# Side-chain recognition between a minibinder and UPF0342 protein GM661_14025

The target is UPF0342 protein GM661_14025 from Halanaerobiaceae: MAVYDLSHRLAKMLKKSDEYKAYLEARKQVMTDEKTKEMLLDFKKEQYKLQAKQFSGQEIDEDDKKRLTNLQEIVNLNNVIKKYMEAEYRVTILLNDVQEILFGDLEIGLPQDEEKHPTD

The starting design is a 66-residue minibinder: MLERLLSILRQLRRRKGVSRRYWREYKRLQWEVEFWDADPDDEDERELVEARYEFAEKLMEAVERQ

Here is the predicted structure of the unmutated complex.
Amino acid sequence: MAVYDLSHRLAKMLKKSDEYKAYLEARKQVMTDEKTKEMLLDFKKEQYKLQAKQFSGQEIDEDDKKRLTNLQEIVNLNNVIKKYMEAEYRVTILLNDVQEILFGDLEIGLPQDEEKHPTD
Amino acid sequence: MLERLLSILRQLRRRKGVSRRYWREYKRLQWEVEFWDADPDDEDERELVEARYEFAEKLMEAVERQ
């Protein structure tokens, strides 16, 4: 079947991509060291907390700025975390692009549940 | 908690008229949940799960206000 054959080939090419390989390697490096893993979890937690405050319309105060600076320092001083964040970002872009190519123009399901072009 | 987070993600996926900025943040969260299957029984990882949920709630509220 042409669709299934192409889908299997796409899956194979995704696994061979530089983005996916870099992500797997970076993830492996993070998981090798429990302290590095904990630092990454803390970084993500604090990043989510800061962004939630921004979405609620609250101003960023001096404590928030200090927290942001500390987070940036952690990333800058820890090459393993820096590489993981970069690899995660790159593979996410690839996966989002593929998802949009595959599903962006499909008209499936209930009325326009998933628009192919969210409002800019 | 995880079930509620996934419910918010499904609601965001169906939402029309989401700005490019908010859509980008939704996609980042969606993929991070896939990339990092946090264990809510682990105390440190539970805090990440809670932070994700709070972020998702605020993102949904922001989308509703746009």

The site is largely helical. On the target, Tyr48, Ala52 and Phe55 offer one nonpolar surface, and Tyr23, Met31, Leu40, Leu41, Tyr84, Val91 and Leu95 another. Charged groups include Lys37, Glu38, Asp42, Lys44 and Lys45. The binder meets the site mainly through helices 2 and 3 and the loop between them.

All structures and binding effects here are computed estimates that await experimental confirmation. Each round compares a variant with the incumbent, the best design so far.

## 1. V18I

Binder Val18, in a loop, only grazes target Pro118 and Thr119. When V18I is introduced, predicted binding holds steady. Isoleucine finds no lasting contact, which suggests that its extra carbon has nothing to rest against. The starting design remains the incumbent.

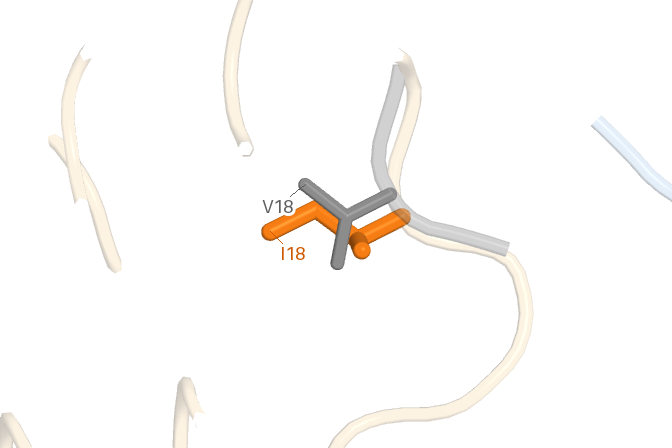
V18I is shown with the old side chain gray and the new one orange; target residues, blue in the close-ups, are too distant to appear here. Throughout, dashed lines are the polar contacts of just the one model drawn; the discussion ignores those that don't recur across predictions.

## 2. F55H

Binder Phe55, on helix 3, lies against target Tyr48, Gln51, Ala52 and Phe55. For the F55H variant, the computed result is a loss of binding, and the incumbent stays. Histidine keeps these neighbors except Ala52. Its smaller, more polar ring probably covers this largely nonpolar patch less well.

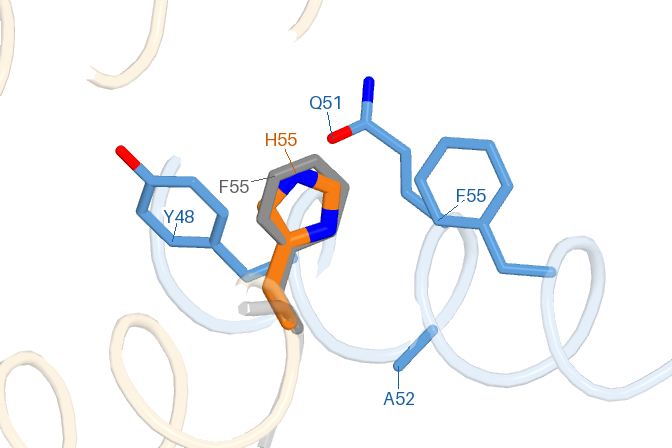
F55H is shown with target Tyr48, Gln51, Ala52 and Phe55.

## 3. K27F+D44N

Binder Lys27, on helix 2, touches target Asn96 and hydrogen-bonds to Gln99, while binder Asp44, on helix 3, sits near the like-charged target Glu38. With K27F+D44N, modelled binding deteriorates, and the pair is dropped.

Phenylalanine touches both of lysine's partners but cannot supply the hydrogen bond, and Asn44 merely brushes the target. The lost bond may outweigh any relief of repulsion, though the two effects cannot be separated.

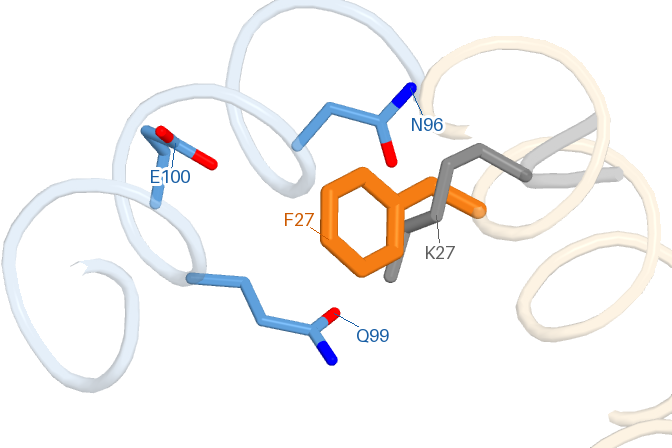
K27F is shown with target Asn96, Gln99 and Glu100.

## 4. D44R

Binder Asp44, beside target Glu38, now changes alone. D44R renders the binder far stickier in the prediction, and the variant becomes the incumbent. Arg44 forms salt bridges with target Glu38 and Asp42. Reversing the charge likely turns repulsion into attraction, with a side chain long enough to reach both carboxylates.

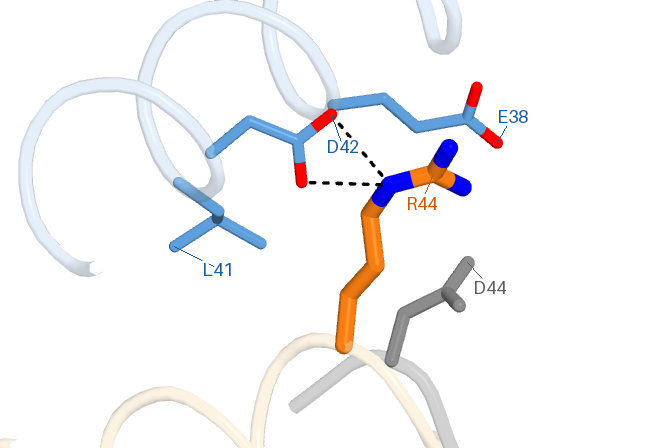
D44R is shown with target Glu38, Leu41 and Asp42.

## 5. K16R+E32D

Binder Lys16, in a loop, skims target Glu114 and His117. Binder Glu32, on helix 2, forms a salt bridge with target Lys44 and a hydrogen bond with Tyr48, close to the like-charged Glu88. If K16R+E32D is built in, the target is expected to find an essentially unchanged partner, so the incumbent stands.

Arg16 hydrogen-bonds to target Gln112, while binder Arg28 loses its hold on target Tyr48. Asp32 preserves both polar links, so a shorter acid appears able to serve.

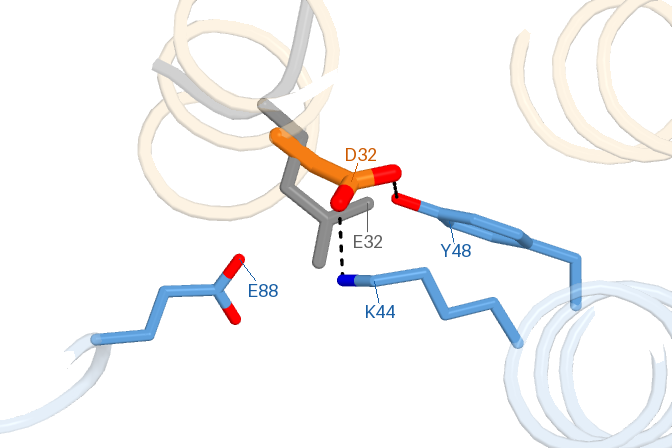
E32D is shown with target Lys44, Tyr48 and Glu88.

## 6. R14I+W36Y

Binder Arg14, on helix 1, has no stable target contact, whereas the loop residue Trp36 nestles among target Met31, Leu40, Leu41 and Tyr84. When R14I+W36Y is introduced, predicted binding declines, and neither replacement is kept.

Ile14 stays out of contact, Tyr36 makes only glancing contacts, and the binder shifts on the target. Losing the broad indole ring is the likelier cause, although an indirect effect of R14I remains possible.

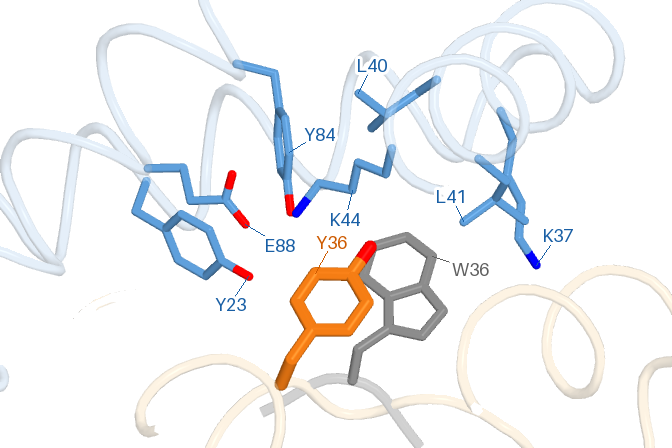
W36Y is shown with target Tyr23, Lys37, Leu40, Leu41, Lys44, Tyr84 and Glu88.

## 7. E32F

Binder Glu32 engages target Lys44 and Tyr48 through its carboxylate. For E32F, the computed result is a large loss of binding relative to the incumbent, which is retained. Phe32 touches only target Glu88, the binder moves, and its Arg28 loses hydrogen bonds to target Tyr48 and Gln51. Since aspartate seems tolerated, the acidic group probably matters more than its exact reach.

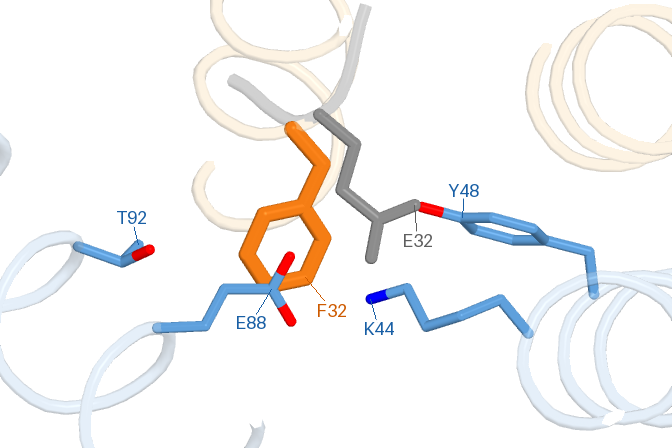
E32F is shown with target Lys44, Tyr48, Glu88 and Thr92.

## 8. Y22R+F35A

On binder helix 2, Tyr22 rests on target Phe55, and Phe35 on target Leu95. With Y22R+F35A, modelled binding deteriorates sharply, and the pair is discarded. The binder can no longer be placed reliably, so new contacts cannot be read. Removing two aromatic contacts plausibly undermines the helix's seating, but neither replacement can be blamed alone.

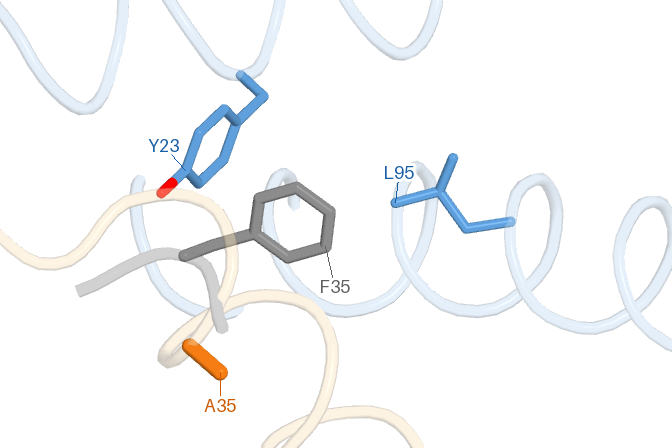
F35A is shown with target Tyr23 and Leu95.

## 9. F55I

Binder Phe55 spans target Tyr48, Gln51, Ala52 and Phe55. F55I is predicted to render the binder far less sticky and is not adopted. No dependable bound arrangement emerges. Taken with histidine's result, this suggests that the patch favors a ring both flat and nonpolar, which branched isoleucine cannot imitate.

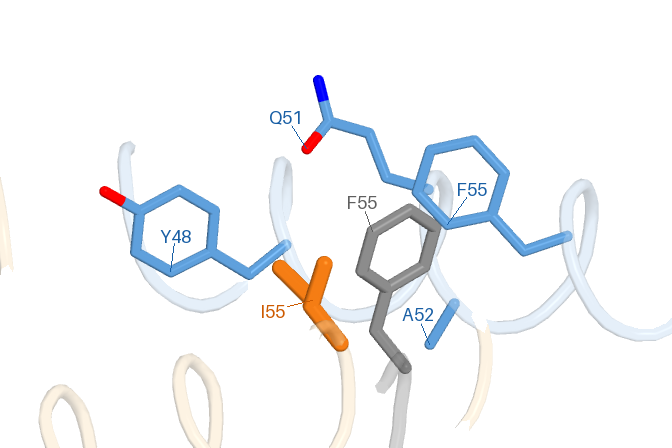
F55I is shown with target Tyr48, Gln51, Ala52 and Phe55.

## 10. R20P+L59V

Binder Arg20, on helix 2, pairs with target Glu115 and touches Asp120; binder Leu59, on helix 3, meets target Phe55. If R20P+L59V is built in, the target is expected to find a much looser partner, and the incumbent stays.

Val59 still reaches target Phe55, but Pro20 has no lasting contact. The missing salt bridge, proline's disruption of helices and valine's lower helix propensity could all contribute.

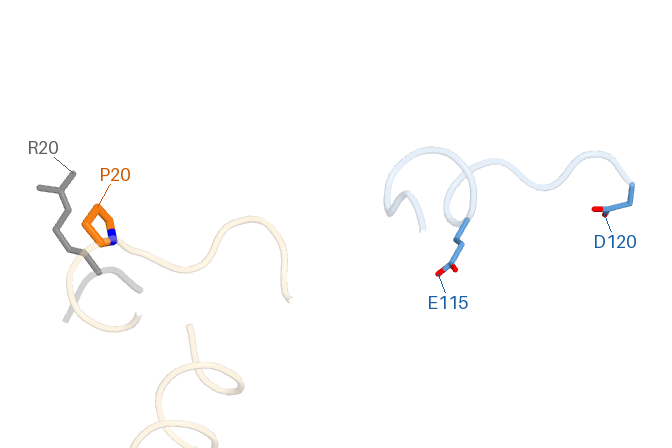
R20P is shown with target Glu115 and Asp120.

## 11. F35L

In the incumbent, binder Phe35 leans on target Leu95. When F35L is introduced, predicted binding improves, and the replacement is carried forward with D44R.

Leu35 settles against target Tyr23 and Val91, and its backbone hydrogen-bonds to target Tyr23 and Arg27. A more compact hydrophobe may let this end of helix 2 seat better, even though binder Arg44 gives up its salt bridge to target Glu38.

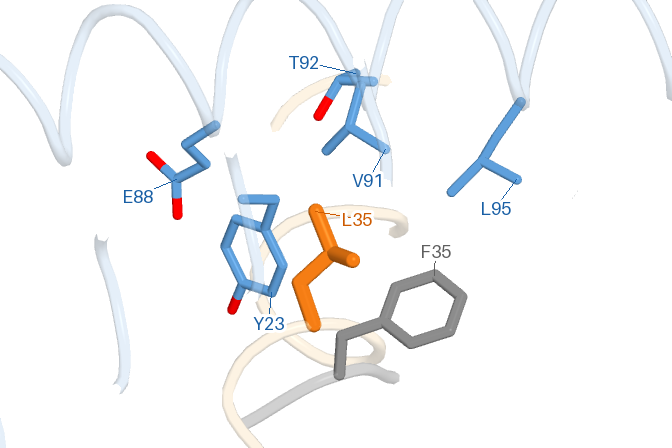
F35L is shown with target Tyr23, Glu88, Val91, Thr92 and Leu95.

## 12. K16R+K58A

Binder Lys16 now has no persistent partner, while Lys58, on helix 3, touches target Ala52 and Ser56. For K16R+K58A, the computed result is a gain in binding, and both replacements join the incumbent.

Arg16 makes no stable contact. Ala58 fits against target Ala52 and Phe55, and binder Arg21 also reaches that phenylalanine. A small, helix-favoring residue may suit this nonpolar surface, but no variant isolates its contribution.

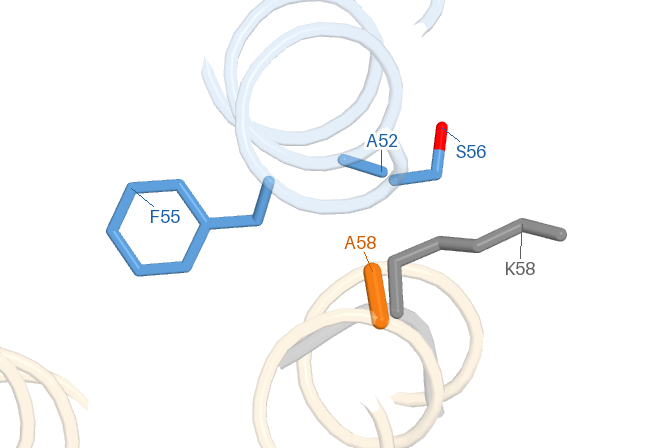
K58A is shown with target Ala52, Phe55 and Ser56.

## 13. R21W+Q66T

Binder Arg21, on helix 2, lies against target Phe55, and the binder's terminal Gln66 has no regular partner. In the model, R21W+Q66T renders the binder much less sticky, and the pair is dropped.

Trp21 still touches target Phe55, and Thr66 remains free. Binder Trp23 loses target Asp113 and binder Arg28 loses target Tyr48, yet other contacts form. These changes do not readily explain so large a loss.

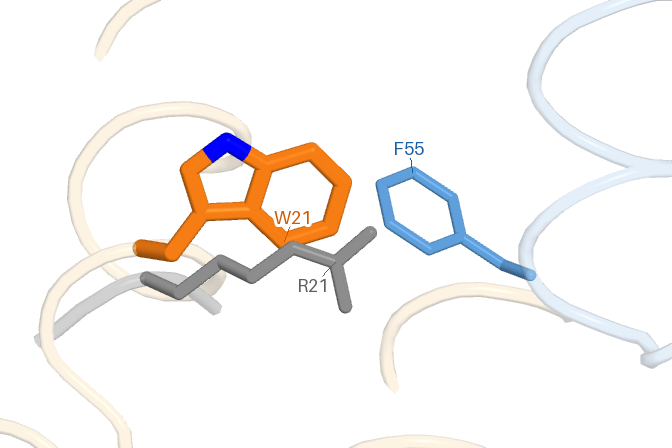
R21W is shown with target Phe55.

## 14. R21K

Binder Arg21, next to target Phe55, is now replaced alone. If R21K is built in, the target is expected to find a partner about as tight as before, so arginine stays. Lys21 makes no steady contact, which suggests that this position's touch on target Phe55 contributes little.

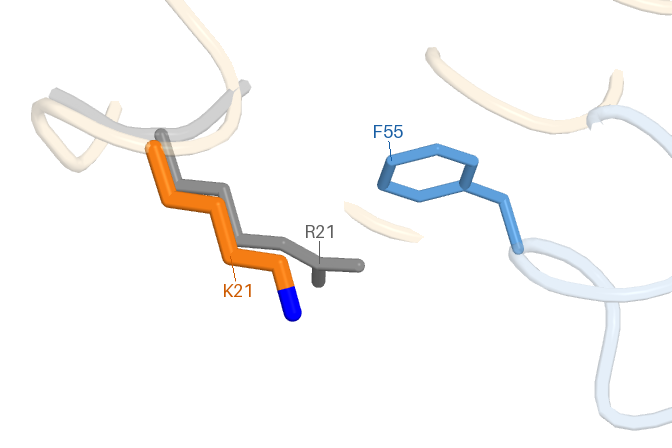
R21K is shown with target Phe55.

## 15. E54M

Binder Glu54, on helix 3, just reaches target Ala52. When E54M is introduced, predicted binding holds steady, and the incumbent is unchanged. Met54 lies along target Lys49, while target Tyr48 exchanges a hydrogen bond with binder Arg28 for one with binder Arg52. Gains and losses may roughly cancel.

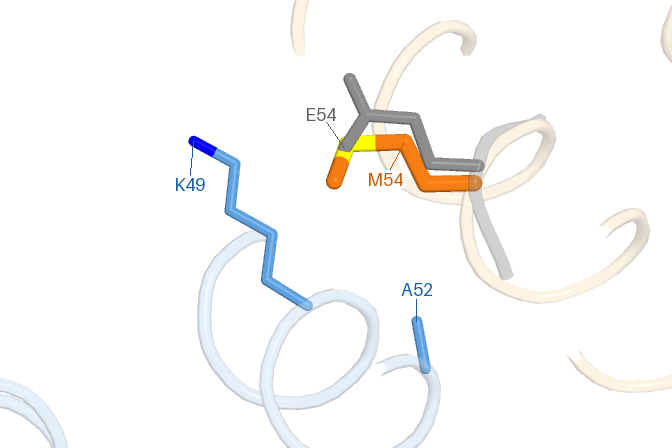
E54M is shown with target Lys49 and Ala52.

## 16. R21K+A51Y

Binder Arg21 contacts target Phe55, and binder Ala51, on helix 3, sits against target Lys45. For R21K+A51Y, the computed result is a loss of binding, and the pair is not kept.

Lys21 again disengages, while Tyr51 touches target Lys45, Tyr48 and Lys49. Because R21K alone is about neutral, A51Y is the probable cause. Its bulk may disturb the close fit of the helices despite touching more of the target.

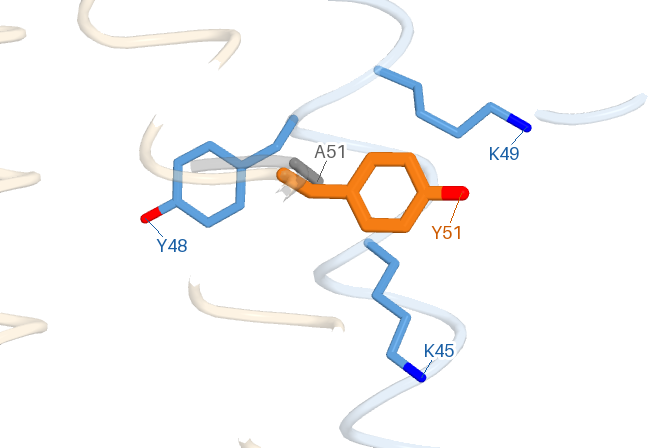
A51Y is shown with target Lys45, Tyr48 and Lys49.

## The final design and what the target favors

The best design is the round 12 incumbent, K16R+F35L+D44R+K58A, which has a confidently modelled interface and is predicted to bind far better than the start.

Its sequence is: MLERLLSILRQLRRRRGVSRRYWREYKRLQWEVELWDADPDDERERELVEARYEFAEALMEAVERQ

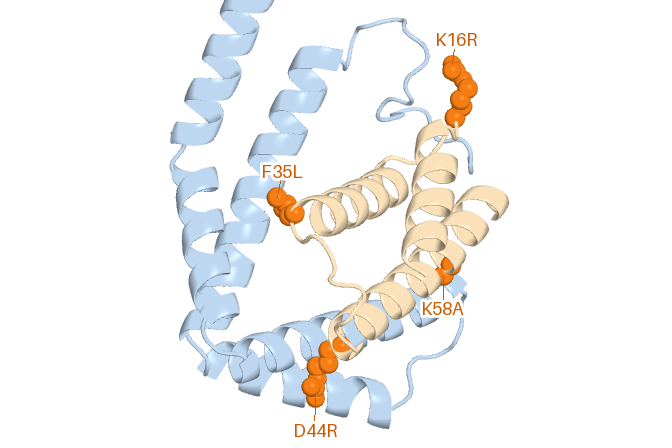
The final complex is shown with the target pale blue, the binder pale orange and the side chains that differ from the start as orange spheres.

The predictions favor matched charges: arginine at binder position 44, facing target Glu38 and Asp42, and an acid at position 32, facing target Lys44 and Tyr48. Nonpolar contacts depend on shape, with phenylalanine preferred at binder position 55 and leucine at 35. Evidence from paired replacements, which is less certain, supports tryptophan at 36, alanine at 58 and keeping Arg20 and Tyr22.

The predictions argue against an acid at binder position 44, phenylalanine at 32, and histidine or isoleucine at 55. More tentatively, they disfavor proline at 20, tryptophan at 21, trimming position 35 to alanine, and a bulky ring at 51, where a small side chain appears to let the helices meet closely.